Scientist: The target is a GNAT-family acetyltransferase from unclassified Oscillospiraceae, and the binder is an antibody Fv.

Target: MRLVGFVSFLQEPLNEFFAKVRPESGRVFDPEGKHKDLTDIANNFRHFWVMMDDDQEIIGTIAIQDLKFDERYKEVLHRNCGEIKCYYLLKEYHGQGYGKEMMRFAIDQARSFGYNWLYLDSISTKSEAAIAIYKQFGFEEISRYNDNESADVFMRMKL

Starting Fv: VH: EVQLVQSGAEVKKPGESLRISCKGSGYSFANRFISWVRQMPGKGLEWMGRIDPSNNATNYSPSFQGHVTLSADKSISTAYLQWSSLKASDTAIYYCARVILGPSYQLLSWGQGTLVTVSS VL: DIQMTQSPSSLSASVGDRVTITCRASQSVDILVNWYQQKPGKAPKLLIYATSNLRSGVPSRFSGRLSGTDFTLTISSLQPEDFATYYCQQSSSYGSTFGQGTKVEIK

Co-folded model of the target and the binder:
């Protein structure tokens, strides 16, 4: 298993990966609408990594985006922050430590980029395993920091 | 262990229909494409097409488009290759293979093959 | 449609020989070429994927590379179990094509 940075020939198999991994947690993959950014990762994501097994099978992803300061949420937002995005792992690979490995990698990368804080949002009924991992790494629950109406869990950690 | 087990050999006459099967185990069947590969007697490998068992979306080789039908039943982890009207030129060994979800789409796990003989 | 032109179609070699098989795509396929070994009466086996990556358990005498427009499979010192037919394959989201195959025979 290894994490590799996104390169353009990964886009097509990643489209297929999203179509498989999102329904596993009860989510929809909407490449023509809400998830159009996932169909053009090169132009829409600053930091995007793909976890691959020894046969180059795509098993998981994790990304970090800049989190813009938003005056409406100033009571919970700090400046110079990153946001975890696209944290996915195929269900058949759950319970083997790969999710923790991806999260540890992303946190280390976020520190090396110089972010002060790392934020994420989630859906409590669809992401129980992921939320457990966030807490183990020291993420704390906070009030809403963004306009993502699908999310009901908001967390941050100091870097 | 990943396994693909194919249905047994078939002896058919021209004009008959046929459906052969490929049952997968040891992995998440719906999450991987299945490719079908033809090998005519004494000849090389020919990629026929592949199917997504999660939604039955297909991709056919131009040489096989309209000549065969691929389908899958994910509830029983089985993919199918079907002819509506066999020809003598359909005499071959047919393999199914699990496609890696990755950039090179390599065929990692293969079924044992199904011999189809079409003769009068 | 992408054609894969594989050469030679057959070769005779002795145990210990260095064997090289070449495959050329009719248009660009990046590094996305795989190699398979097939013995008589058996399903093919994946040897190499994405030009040069050995599948787990494949002996290190097998190697692959891209040089100019030519994808090559090399067996550095042929062993008795290596007498088989070898196929290259290009594969992508758009479809796949095999080369015609190369039969490696005992001299």
């Amino acid at each position: 298993m290894r994490l590799v940075g996104f390169v353009s020939f990964l886009q097509e198999p990643l489209n297929e990966f999203f179509a498989k991994v999102r329904p596993e947690s009860g989510r929809v993959f909407d490449p023509e609408g809400k998830h159009k950014d996932l169909t053009d990762i090169a132009n829409n994501f600053r930091h995007f990594w793909v976890m691959m097994d020894d046969d180059q099978e795509i098993i998981g992803t994790i990304a970090i985006q800049d989190l813009k300061f938003d005056e409406r949420y100033k009571e919970v937002l700090h400046r110079n922050c990153g946001e975890i995005k696209c944290y996915y792992l195929l269900k058949e690979y759950h319970g083997q430590g790969y999710g923790k490995e991806m999260m540890r990698f992303a946190i280390d990368q976020a520190r090396s980029f110089g972010y002060n804080w790392l934020y994420l949002d989630s859906i409590s009924t669809k992401s129980e395993a992921a939320i457990a991992i966030y807490k183990q790494f020291g993420f704390e629950e906070i009030s809403r920091y963004n306009d993502n109406e699908s999310a009901d869990v908001f967390m941050r950690m100091k870097l | 262990e990943v396994q693909l087990v194919q249905s047994g050999a078939e002896v058919k006459k021209p004009g008959e229909s046929l459906r052969i099967s490929c049952k997968g185990s040891g992995y998440s069947f719906a999450n991987r494409f299945i490719s079908w590969v033809r090998q005519m007697p004494g000849k090389g490998l020919e990629w026929m097409g592949r199917i997504d068992p999660s939604n039955n979306a297909t991709n056919y080789s131009p040489s096989f488009q309209g000549h065969v039908t691929l389908s899958a039943d994910k509830s029983i982890s089985t993919a199918y290759l079907q002819w509506s009207s066999l020809k003598a030129s359909d005499t071959a060994i047919y393999y199914c293979a699990r496609v890696i979800l990755g950039p090179s789409y390599q065929l990692l796990s293969w079924g044992q093959g199904t011999l189809v003989t079409v003769s009068s | 449609d992408i054609q894969m032109t594989q050469s030679p179609s057959s070769l005779s070699a002795s145990v210990g020989d260095r064997v090289t098989i070449t495959c050329r795509a009719s248009q660009s396929v990046d590094i996305l070429v795989n190699w398979y070994q097939q013995k008589p009466g058996k399903a093919p086996k994946l040897l190499i994927y994405a030009t040069s990556n050995l599948r787990s358990g494949v002996p290190s005498r097998f190697s692959g590379r891209l040089s100019g427009t030519d994808f090559t499979l090399t067996i550095s010192s042929l062993q008795p179990e290596d007498f088989a037919t070898y196929y290259c394959q290009q594969s992508s989201s758009y479809g796949s094509t095999f080369g015609q195959g190369t039969k490696v025979e005992i001299k």

Where is the site?

Colleague: It spans a largely acidic surface: helical residues from Phe9 to Glu24, the Asp55–Ile58 loop, and Glu92. All structures and binding outcomes here are computed, not measured. Antibody residues carry HC or LC, for heavy or light chain, numbered sequentially; unlabelled residues are the target's.

Scientist: HC Leu101, in CDR-H3, packs against Glu16, Phe17 and Glu57 and pairs backbones with Ile58. LC Asn53 grazes Gln56. Which way does affinity move with HC L101I plus LC N53Q?

Colleague: Downward, in the prediction, with no reliable pose. Isoleucine's branching near the backbone might disturb that pairing, but either change could be responsible.

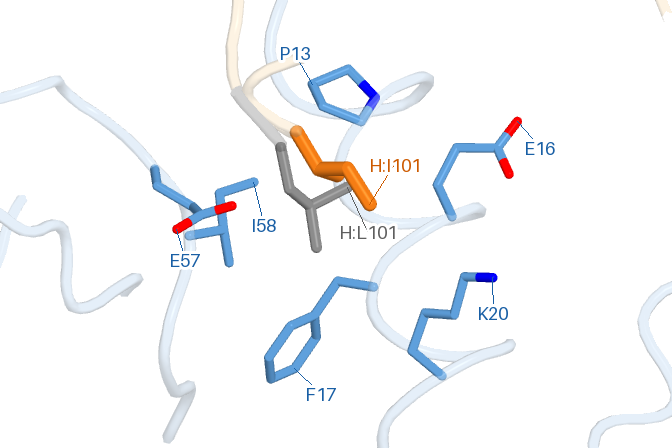
HC L101I near Glu16, Phe17, Glu57 and Ile58, with the old side chain gray, the new orange and target residues blue. Each close-up shows one of several predicted models, with close polar atoms joined by dashes; the text follows the consensus of the predictions, so the two can differ.

Scientist: HC Val99 has no steady contact, and LC Tyr94 brushes Glu12. If I introduce HC V99I and LC Y94S with LC N53Q, does binding go down?

Colleague: Yes, predicted binding drops sharply, and the pose is uncertain. Such marginal contacts don't explain it, though N53Q recurs.

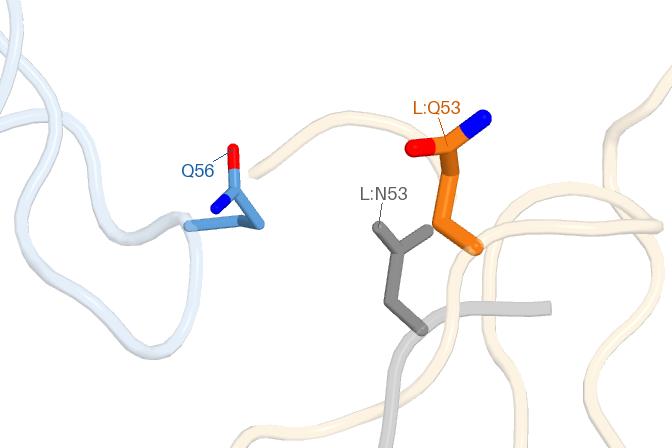
LC N53Q beside Gln56.

Scientist: HC Pro103 rests on Phe9, Leu10 and Pro13; HC Tyr105 packs against Pro13 and Glu16, hydrogen-bonding to the latter. Is binding diminished with HC P103G and Y105N?

Colleague: Yes, greatly, by prediction, with no dependable pose. Losing both rings probably strips packing from the helix and loosens CDR-H3.

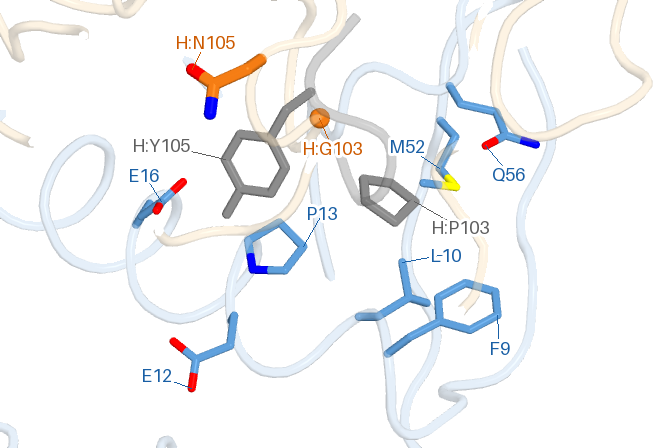
HC P103G and Y105N overlaid on the earlier pose, near Phe9, Leu10, Pro13 and Glu16.

Scientist: HC Gln106 hydrogen-bonds to Asp55's backbone. Would HC Q106H, with HC V99I and LC Y94S, make a stronger or weaker candidate?

Colleague: Stronger, the predictions suggest, so this becomes the baseline. The contacts don't show why: HC His106 only grazes Asp55, the other two make no steady contact, and LC Ile31 leaves Phe9. Since V99I and Y94S are tolerated here, N53Q looks suspect earlier, unless the histidine compensates for them.

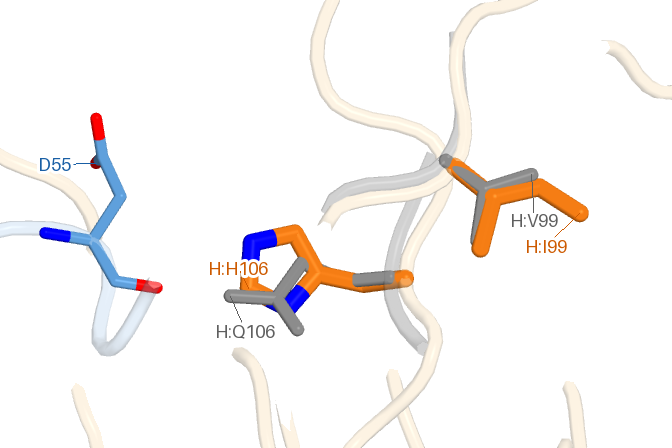
HC Q106H and V99I, with Asp55.

Scientist: LC Val29 and LC Asp30, in CDR-L1, have no steady contacts. How do LC V29S and D30N change affinity?

Colleague: They probably raise it, and this mutant is the new baseline. LC Asn30 just reaches Phe9; LC Ser29 stays clear. HC Arg50 gains a salt bridge to Glu16, HC Phe33 packs on Lys20, and HC Leu101 replaces HC Pro103 against Pro13, while HC Ser54 loses its Lys20 hydrogen bond. Removing negative charge near an acidic target may help, but neither change is isolated.

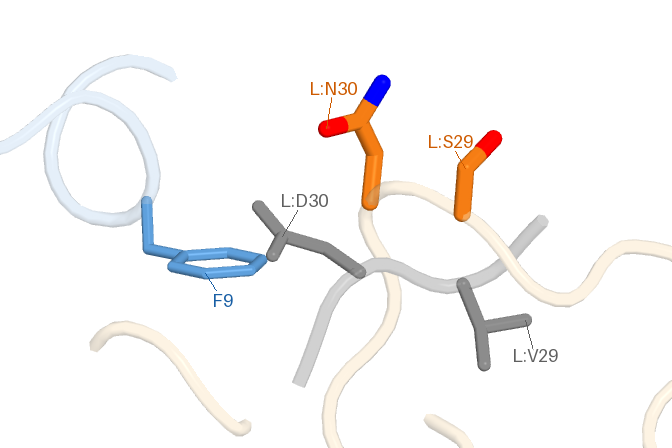
LC D30N and V29S near Phe9, with the old binder overlaid on the new pose.

Scientist: In CDR-L3, LC Ser92 skims Glu12. LC Ser93 hydrogen-bonds to it through backbone and side chain, and packs against it and Glu16. What is the impact of LC S92L with S93D?

Colleague: Predicted binding strength decreases steeply, without a trustworthy pose. Aspartate is likely repelled by both glutamates, though leucine may contribute.

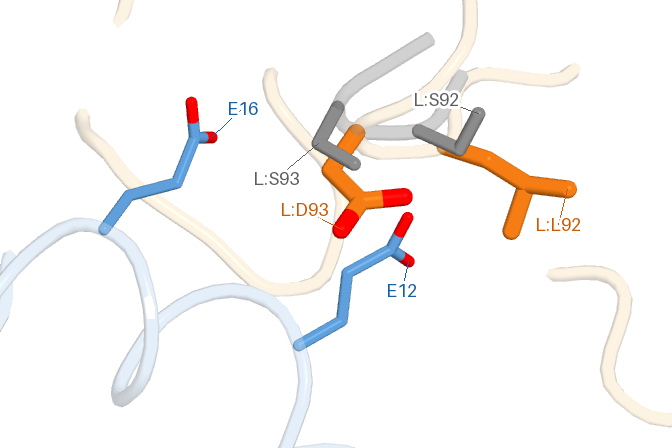
LC S93D and S92L overlaid on the earlier pose, beside Glu12 and Glu16.

Scientist: HC Ile100 packs against Asp55 and Glu57, HC Gly102 lightly touches Pro13, Gln56 and Ile58, and HC His106 now hydrogen-bonds to Asp55's backbone. Where does affinity go with HC I100N, G102W and H106Q?

Colleague: Far downward, as modelled, and no clear pose emerges. The starting design accommodates that glutamine, so I suspect crowding by tryptophan or lost isoleucine packing.

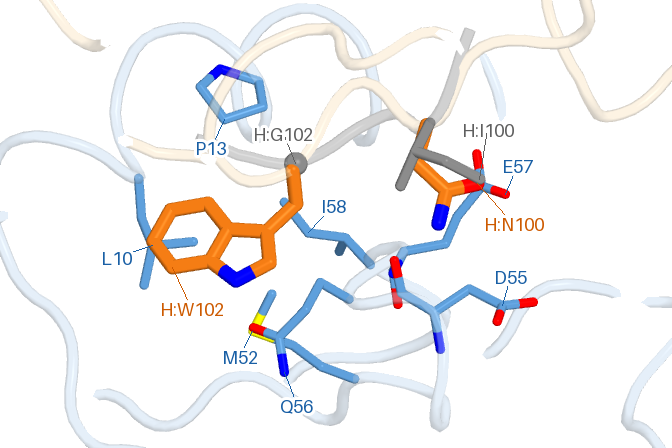
HC G102W and I100N overlaid on the earlier pose, near Pro13 and Asp55 through Ile58.

Scientist: HC Ser28 lies against Glu92, and LC Ser93 holds Glu12. If I introduce HC S28T and LC S93G, does binding fall?

Colleague: Yes, it is predicted to drop. Glycine keeps only the backbone bond to Glu12, HC Tyr105 loses its bond to Glu12's backbone, and threonine hardly reaches Glu92. The missing serine hydroxyl plausibly matters, although both sites lose contact.

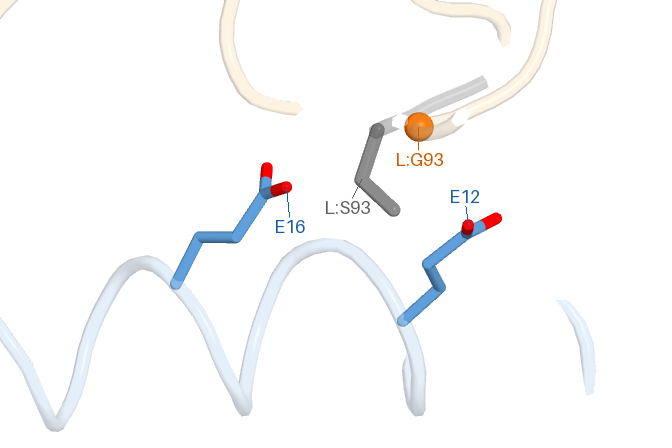
LC S93G beside Glu12 and Glu16.

Scientist: Take HC Ser28 again, against Glu92, and HC Thr58, which lacks steady contact. Is binding diminished with HC S28N and T58A?

Colleague: No, predicted binding is about the same, so the baseline stays. Asparagine adds a hydrogen bond to Glu92, HC Leu101 gains packing on Lys20, and alanine remains out of contact. An exposed hydrogen bond may barely outweigh the water it displaces.

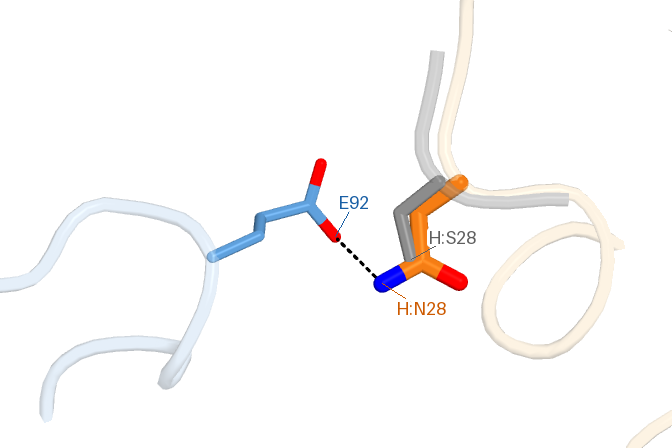
HC S28N beside Glu92.

Scientist: HC Leu101 now packs against Pro13, Glu16 and Phe17, with backbone bonds to Glu57 and Ile58. Is HC L101F, with LC S93D at the Glu12 contact, stronger or weaker?

Colleague: Much weaker, the model suggests, with the pose unresolved. Phenylalanine may be too bulky, but the aspartate could account for everything.

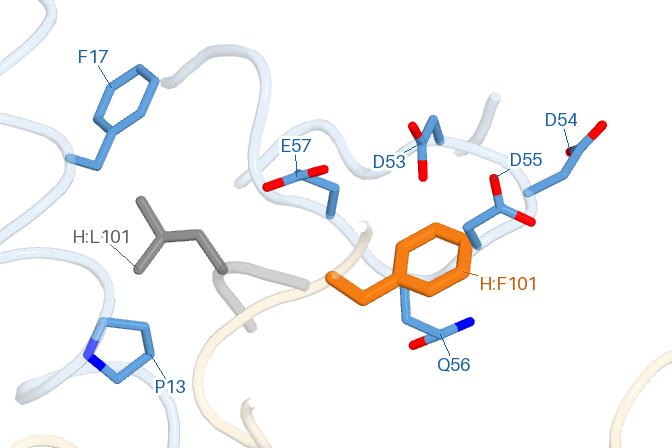
HC L101F overlaid on the earlier pose, near Pro13, Phe17 and Asp53 through Glu57.

Scientist: HC Ser54 only brushes Lys20. How does HC S54T, again with LC S93D, change affinity?

Colleague: It probably lowers it greatly, and the placement is unreliable. With so mild a partner change, charge repulsion at LC 93 becomes the likeliest explanation.

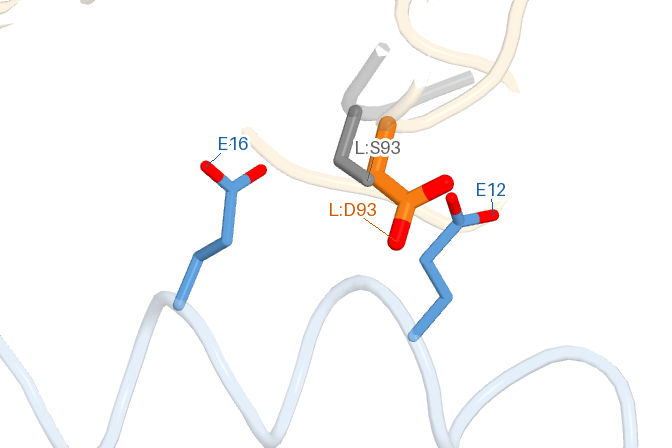
LC S93D overlaid on the earlier pose, beside Glu12 and Glu16.

Scientist: HC His106 bonds to Asp55's backbone; HC Thr58 and LC Ser91 make no steady contact. What is the impact of HC T58A, HC H106G and LC S91A?

Colleague: Computed binding strength decreases heavily, with no convincing pose. T58A is tolerated alongside S28N, which points toward glycine removing the Asp55 bond, or S91A acting indirectly.

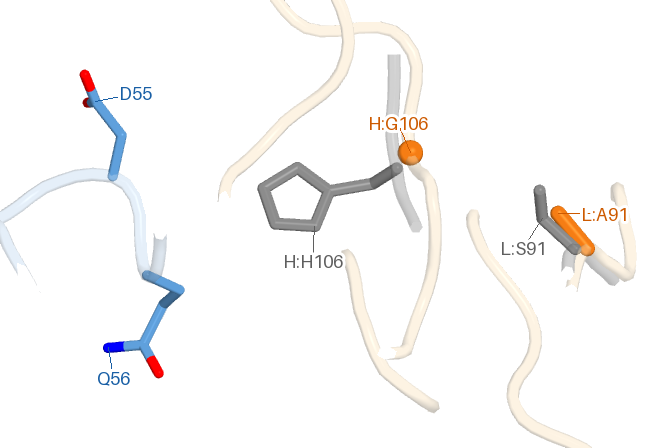
HC H106G and LC S91A overlaid on the earlier pose, near Asp55 and Gln56.

Scientist: HC Tyr105 packs along Glu12, Pro13 and Glu16, bonding to both glutamates, while HC Gly102 skims Pro13, Gln56 and Ile58. Which way does affinity move with HC G102I and Y105G?

Colleague: Steeply downward in the prediction, leaving the pose in doubt. This likely adds bulk where room is scarce and removes a ring that covers the helix.

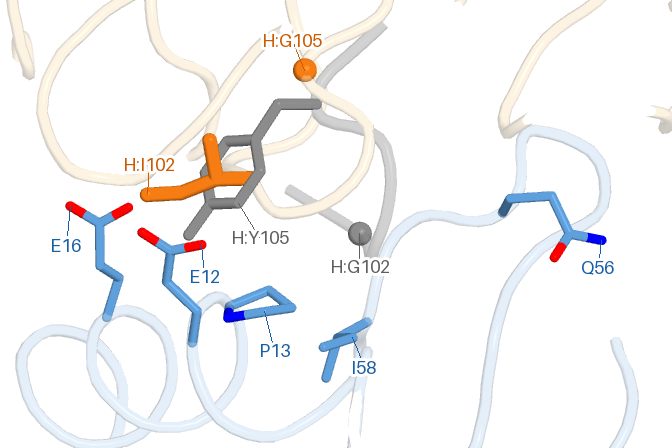
HC Y105G and G102I overlaid on the earlier pose, near Glu12, Pro13, Glu16, Gln56 and Ile58.

Scientist: Framework residue LC Tyr49 packs against Gln56, and LC Ser93 sits by both glutamates. If I introduce LC Y49W and S93R, does binding go down?

Colleague: Yes, predicted binding drops a long way. Tryptophan still meets Gln56, and arginine forms a salt bridge with Glu16, but the serine's Glu12 hydrogen bonds vanish. Glu16 loses its bonds to HC Arg50 and HC Tyr105 and sits near the like-charged HC Asp52. HC Phe33 leaves Lys20, though HC Ser28 and HC Ser54 gain hydrogen bonds. Arginine seems to disrupt an existing network; tryptophan may share responsibility.

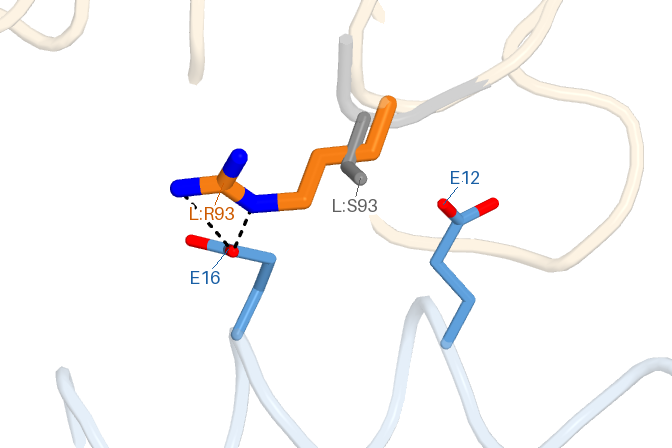
LC S93R beside Glu12 and Glu16.

Scientist: LC Leu32 packs against Phe9, and HC Gly102 lies between helix and loop. Is binding diminished with HC G102S and LC L32R?

Colleague: Yes, severely, as computed, and no firm pose appears. Even serine may crowd the glycine's position, and arginine may suit Phe9 less than leucine does.

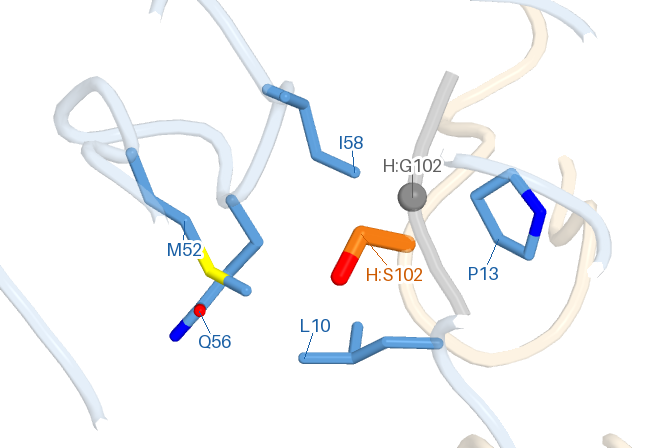
HC G102S near Leu10, Pro13, Met52, Gln56 and Ile58.

Scientist: Which design is best overall?

Colleague: The baseline carrying HC V99I and Q106H with LC V29S, D30N and Y94S. Its predicted binding is far better than the start's, with a confidently modelled interface.

Final Fv: VH: EVQLVQSGAEVKKPGESLRISCKGSGYSFANRFISWVRQMPGKGLEWMGRIDPSNNATNYSPSFQGHVTLSADKSISTAYLQWSSLKASDTAIYYCARIILGPSYHLLSWGQGTLVTVSS VL: DIQMTQSPSSLSASVGDRVTITCRASQSSNILVNWYQQKPGKAPKLLIYATSNLRSGVPSRFSGRLSGTDFTLTISSLQPEDFATYYCQQSSSSGSTFGQGTKVEIK

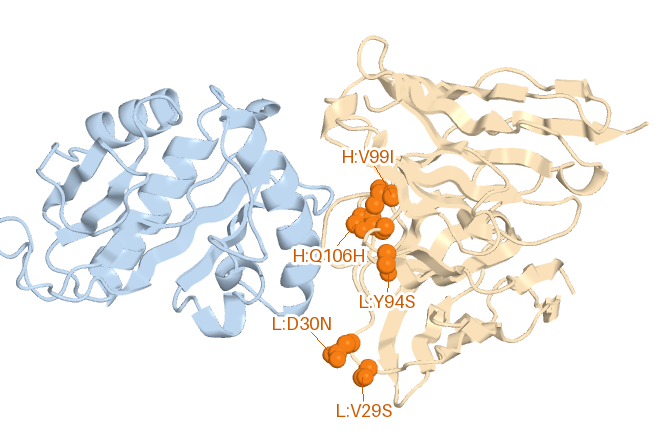
The final complex, with the target pale blue, the binder pale orange and changed side chains as orange spheres.

Scientist: What does this target want from a binder?

Colleague: The predictions favor a CDR-H3 with nonpolar HC Ile100, Leu101 and Pro103 against the helix and loop, tiny HC Gly102 between them, HC Tyr105's ring and hydroxyl at Glu12 and Glu16, and a hydrogen-bonding side chain at HC 106 for Asp55. Around it, HC Arg32, Arg50 and Arg98 pair with target glutamates, and HC Asp52 with Lys20. LC Leu32 covers Phe9, and small, neutral LC Ser93 holds Glu12.

They disfavor either charge or glycine at LC 93, any side chain at HC 102, shrinking HC Tyr105, and possibly LC N53Q. Because the changes come in groups, each preference is an inference. The predicted gains arise at the interface's edges, with its core residues kept.